Engineer: The target is a ferredoxin from Actinomycetota: MPYVIAQPCVDVKDKACVDECPVDCIYEGSRSLYINPNECVDCGACEPVCPTEAIFYEDDLPDEWAWYKDAAVSFFAEVGDFGGASAHGPIGHDPEQVAALPPQNQD

The starting design is an 85-residue minibinder: DYFNEKFVEKIIDIHLDISIKLAYKILGKSKKKLRRFIKEVTKRSIKIKETSRKLLKNGEKKKVVKILIYSFIANMRDLIVIANQ

Co-folded model of the target and the binder:
Amino acid sequence: MPYVIAQPCVDVKDKACVDECPVDCIYEGSRSLYINPNECVDCGACEPVCPTEAIFYEDDLPDEWAWYKDAAVSFFAEVGDFGGASAHGPIGHDPEQVAALPPQNQD
Amino acid sequence: DYFNEKFVEKIIDIHLDISIKLAYKILGKSKKKLRRFIKEVTKRSIKIKETSRKLLKNGEKKKVVKILIYSFIANMRDLIVIANQ
Repeated sequence: MPYVIAQPCVDVKDKACVDECPVDCIYEGSRSLYINPNECVDCGACEPVCPTEAIFYEDDLPDEWAWYKDAAVSFFAEVGDFGGASAHGPIGHDPEQVAALPPQNQD
Repeated sequence: DYFNEKFVEKIIDIHLDISIKLAYKILGKSKKKLRRFIKEVTKRSIKIKETSRKLLKNGEKKKVVKILIYSFIANMRDLIVIANQ
């Protein structure tokens, strides 16, 4: 079961998790980061380094944020699978559900 | 050096075998839960073999060790979660 990045990451994009992913499956969108569930090996190395505690094991995802699983699936359906995030830099895109959120950053 | 592609894949196969054997003992009363678990850990095993092969070619042995440890822990977490549902 893959890990999912949820609302505390939106408009923050700290990216500490990107450095910790041994399979390079965390991609940068416009407002958030996205874990590719097809590439994720469910290791959990990304979770403890996130300063906003935005990363959840899928079964632990709070109900109010359950849609972030579907948002990650939509991101990769819309932009494709790249086979590694580090080679591509920021992708100027977000899935509709994330793009529609009000501004989240307060700092 | 023993830490080559053959050795790493053997470790991955041992972890998979242990995980499946434990699943039969713990989930054996539920064919649906057992099938779900076996599918998940088999898929993970394939992914980590492919990734480990690439990382070893690039000299990234520390990342391979990390994958071996965390992927087995992920198998055990899945077993615990599924068993308690």

What is the site like?

Analyst: It combines acidic target residues (E20, D42, E47, D59, D60) with a less polar patch (P22, V41, C43, G44, A45, P48) and the tyrosines Y3 and Y57. All structures and binding effects here are computed predictions, not measurements. The starting binder has no reliable pose, so its contacts are unknown.

Engineer: Does R36→K + K47→N + Y70→W, in binder helices 2 and 3, make it bind better?

Analyst: No, it is predicted to bind worse. No pose emerges to explain why.

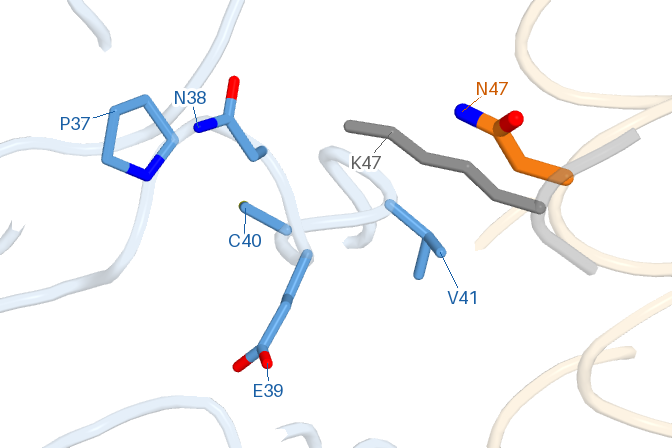
K47→N near target C40 and V41, with the old side chain gray, the new one orange and target residues blue. The close-ups each come from a single predicted structure, whose polar contacts are dashed; the discussion ignores those that don't recur across predictions.

Engineer: Does K66→I, in helix 3, tend to improve or spoil binding?

Analyst: Neither, by prediction. With this charge removed, the binder still has no settled position.

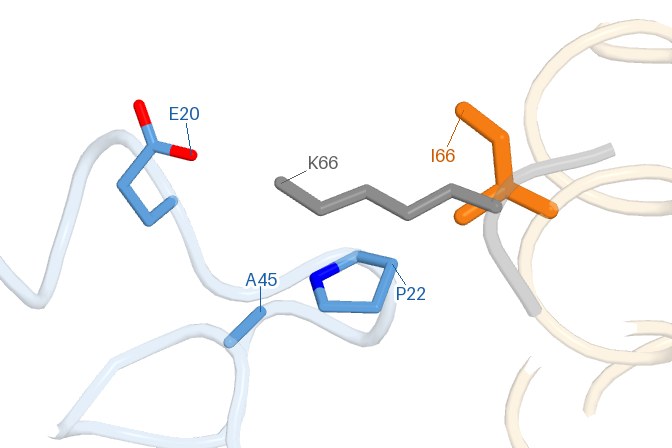
K66→I with target E20, P22 and A45.

Engineer: Would D78→T, also in helix 3, be preferred over the start?

Analyst: No, neither is predicted to bind better, and the pose stays uncertain.

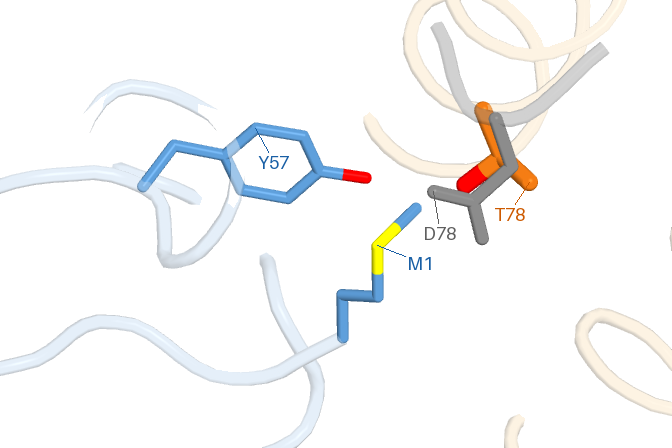
D78→T with target M1 and Y57.

Engineer: Is the neighbouring R77→W likely to gain or lose affinity?

Analyst: Predicted affinity holds. The tryptophan rests against target Y57, apparently to little benefit, so the start remains the best design so far.

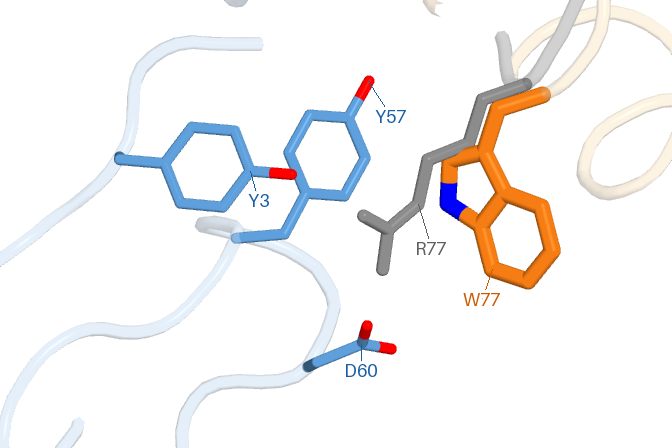
R77→W with target Y3, Y57 and D60.

Engineer: Does R77→M make it bind better?

Analyst: No, modelled binding stays about the same. This flexible, nonpolar side chain yields no dependable pose.

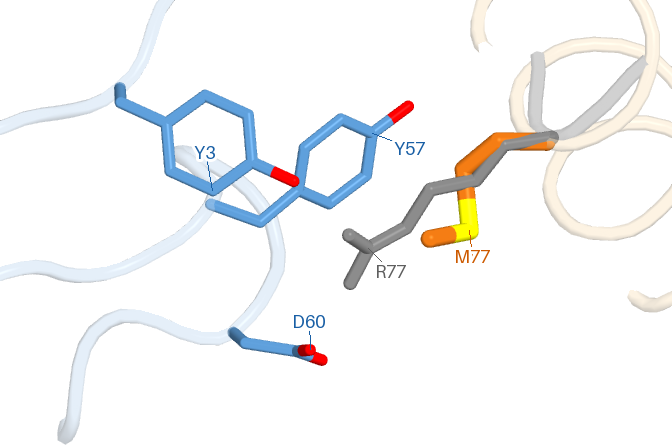
R77→M with target Y3, Y57 and D60.

Engineer: Does E40→R + R44→K + A74→D, across helices 2 and 3, improve or spoil binding?

Analyst: It improves predicted binding and becomes the best design so far. A pose appears: binder R40 hydrogen-bonds to target Y57, K44 to the backbone of target D42, and D74 to target Y3 while lying against C43. Replacing an acid with arginine plausibly suits this acidic target, but no mutation can be credited alone.

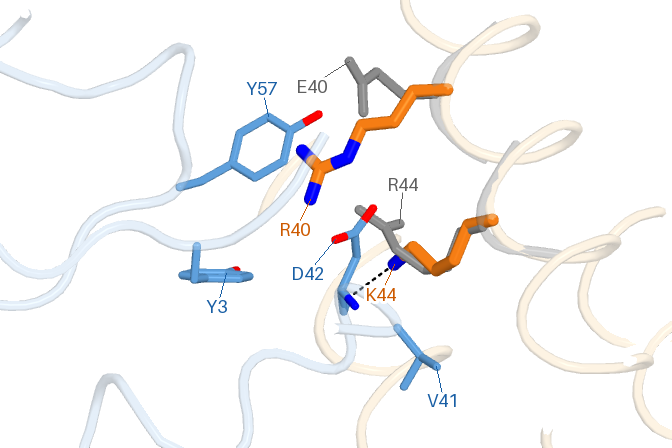
R44→K and E40→R with target Y3, D42 and Y57, the old binder laid onto the new pose.

Engineer: Binder K63, in helix 3, now rests on target P22. Would K63→I be preferred?

Analyst: No, the best design so far is predicted to bind better. The mutant loses its defined pose, perhaps because lysine's charge helps near an acidic surface.

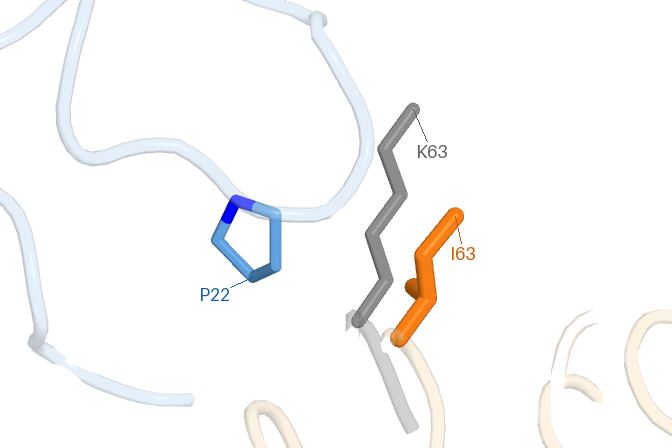
K63→I with target P22.

Engineer: Binder V81, in helix 3, has no lasting target contact. Is V81→K likely to gain or lose affinity?

Analyst: It is predicted to gain, and is carried forward. K81 only grazes target D60, but binder R36 and R40 gain salt bridges to D60, and K44 gains a hydrogen bond to target Y57. Binder K47, Y70 and R77 lose their links to target C40, C43 and D60, respectively. The added positive charge may settle the helices differently against the acidic patch.

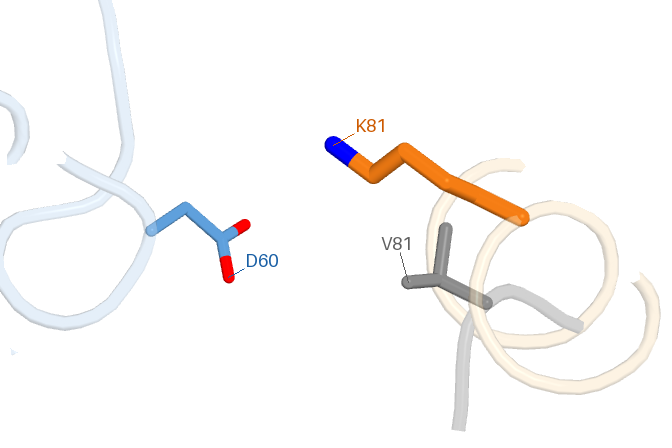
V81→K with target D60.

Engineer: In helix 3, K63 brushes target P22, I67 contacts P22 and V41, and Y70 contacts A45. Does K63→E + I67→M + Y70→R bind better?

Analyst: No, it is predicted to bind far worse, with no reliable pose. Charge repulsion or disturbed nonpolar packing could be responsible.

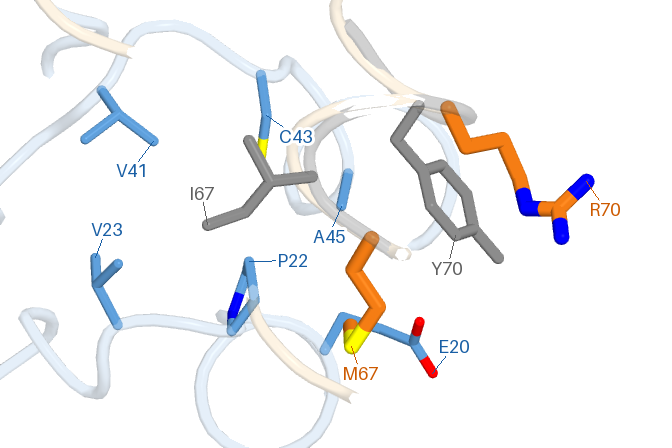
I67→M and Y70→R with target P22, V41 and A45, the mutant laid onto the earlier pose.

Engineer: Binder S71, in helix 3, sits against target C43. Does S71→L improve or spoil binding?

Analyst: It spoils predicted binding badly, and the pose becomes uncertain. Leucine is probably too bulky where the helix comes so close to the target.

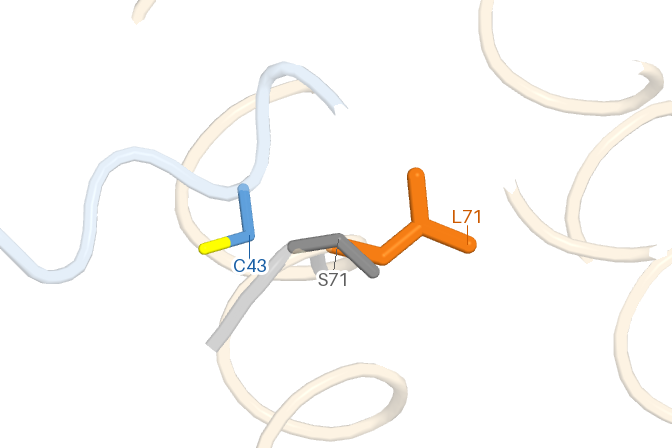
S71→L with target C43.

Engineer: Binder Y70 touches target A45, while D74 hydrogen-bonds to target Y3 and Y57 and lies against C43 and G44. Would Y70→E + D74→E be preferred?

Analyst: No, the best design so far is predicted to bind far better. The mutant has no clear placement. An extra acid may repel the target, and the longer side chain at 74 may fit the tyrosines poorly.

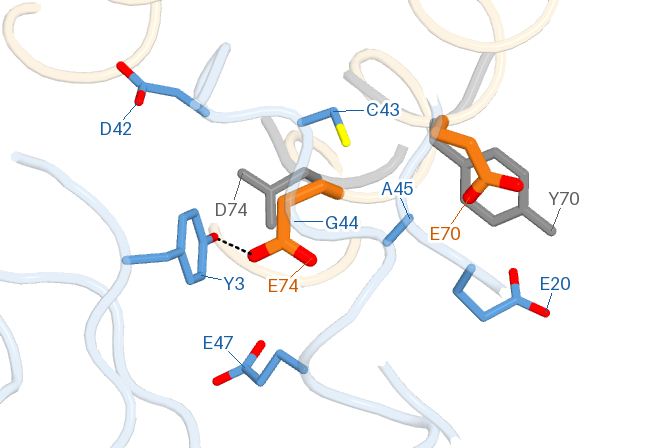
D74→E and Y70→E with target Y3, C43, A45 and E47.

Engineer: Binder I48, in helix 2, grazes target V41. S71 meets target C43, and R77 forms a salt bridge with target E47 and leans on P48. Does I48→P + S71→E + R77→E gain or lose affinity?

Analyst: A large loss is expected, and no convincing pose remains. Proline may break the helix, E71 may crowd the target, and E77 would face another acid. These effects can't be separated.

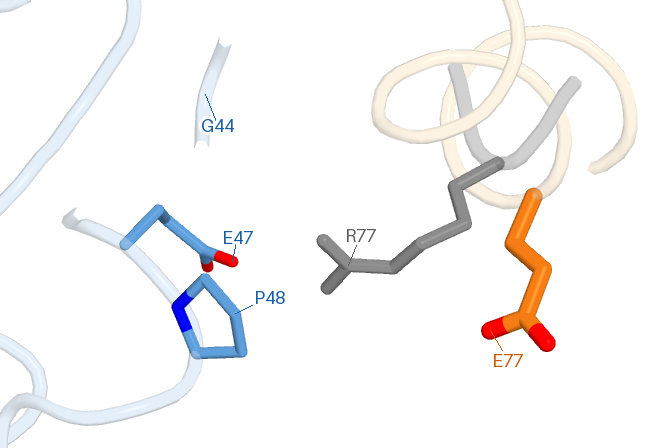
R77→E with target G44, E47 and P48, the mutant laid onto the earlier pose.

Engineer: With binder Y70 on target A45 and S71 on C43, does Y70→A + S71→A bind better?

Analyst: Yes, predicted binding goes up, and both mutations are kept. Both alanines contact target C43, and A70 also meets A45. Binder K47 regains its hydrogen bond to the target C40 backbone, while I67 leaves target V41. Small, helix-friendly side chains probably fit this loop more snugly.

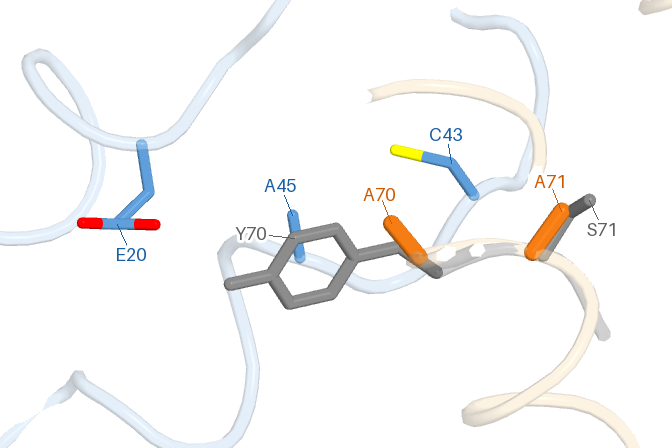
Y70→A and S71→A with target E20, C43 and A45.

Engineer: In helix 2, K44 hydrogen-bonds to target Y57 and the D42 backbone, and T51 touches target V41. Does K44→H + T51→Y improve or spoil binding?

Analyst: It severely spoils modelled binding, leaving no trustworthy pose. Histidine may lack lysine's reach, and tyrosine may be too large beside V41.

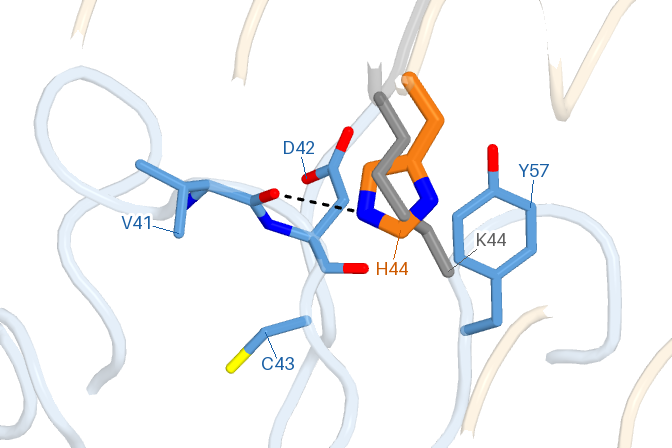
K44→H with target V41, D42, C43 and Y57.

Engineer: Binder H15 in helix 1, I46 and E50 in helix 2, and A83 in helix 3 make no consistent target contact. Would H15→Q + I46→K + E50→I + A83→K be preferred?

Analyst: Yes, it is predicted to bind better and is carried forward. The new residues make no consistent contact either. Binder R36 gains a salt bridge and a backbone hydrogen bond with target D59, while K47 loses its bond to target C40. Contacts don't directly explain the gain, though a more positive net charge may help.

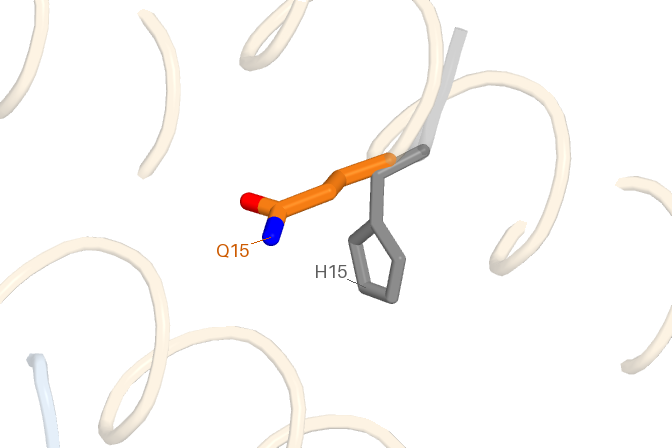
H15→Q, with no target residue near enough to draw.

Engineer: Binder R40 pairs with target D59 and D60 and rests on Y57. K44 bonds to target D42 and Y57, K63 skims P22, and D78 lies on Y57 near the like-charged D60. Does R40→L + K44→A + K63→R + D78→S gain or lose affinity?

Analyst: Predicted affinity falls sharply. L40 keeps only the Y57 contact, A44 just brushes target V41 and D42, and S78 makes no lasting contact. Binder R36 loses target D59, and D74 loses its packing against Y57. In return, R63 hydrogen-bonds to the target P22 backbone, K66 meets target E20, and K81 pairs with D60. These gains probably can't replace the lost salt bridges and hydrogen bonds of helix 2.

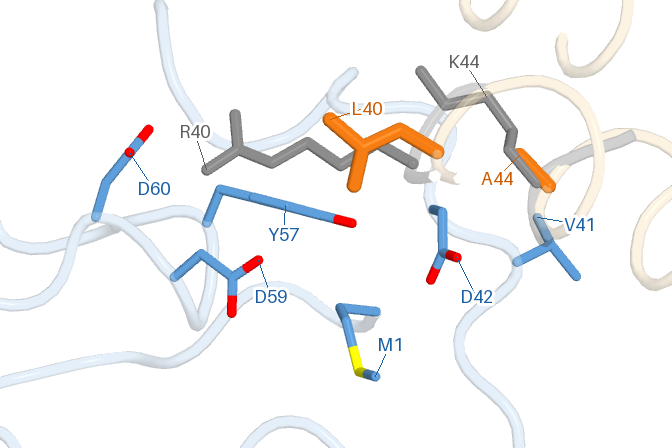
R40→L and K44→A with target D42, Y57, D59 and D60.

Engineer: Which design is best overall?

Analyst: The one carrying H15→Q + E40→R + R44→K + I46→K + E50→I + Y70→A + S71→A + A74→D + V81→K + A83→K. It has a confidently modelled interface and is predicted to bind far better than the start. Its sequence is: DYFNEKFVEKIIDIQLDISIKLAYKILGKSKKKLRRFIKRVTKKSKKIKITSRKLLKNGEKKKVVKILIAAFIDNMRDLIKIKNQ

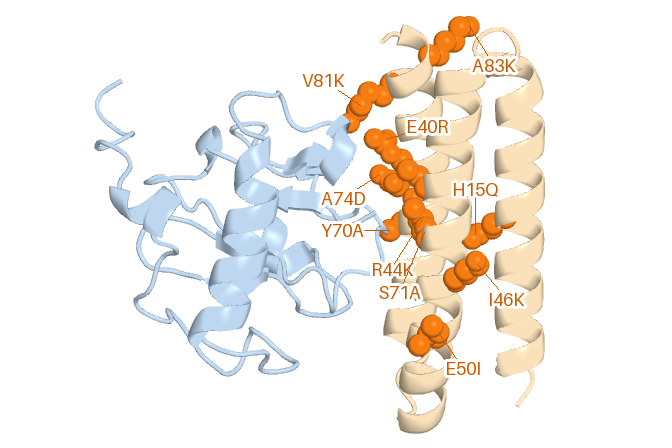
The final complex, with the target pale blue, the binder pale orange and side chains that differ from the start as orange spheres.

Engineer: What does this target want from a binder?

Analyst: The predictions favor long, positive side chains around a closely fitting centre. On binder helix 2, R36 and R40 pair with target D59 and D60, K44 hydrogen-bonds to D42 and Y57, and K47 pairs with D42. On helix 3, K66 pairs with target E20, and R77 and K81 with E47.

In the centre, they favor small side chains at binder 70 and 71 against target C43, and aspartate at 74 to hydrogen-bond to target Y3 and Y57. Binder I48 and T51 cover target V41, and I67 covers P22.

They disfavor bulk at 71 and isoleucine at 63. Less certainly, since these mutations come in groups, they argue against shortening 40 or 44, enlarging 51 or 74, putting proline in helix 2, or adding acids at 63, 70, 71 or 77.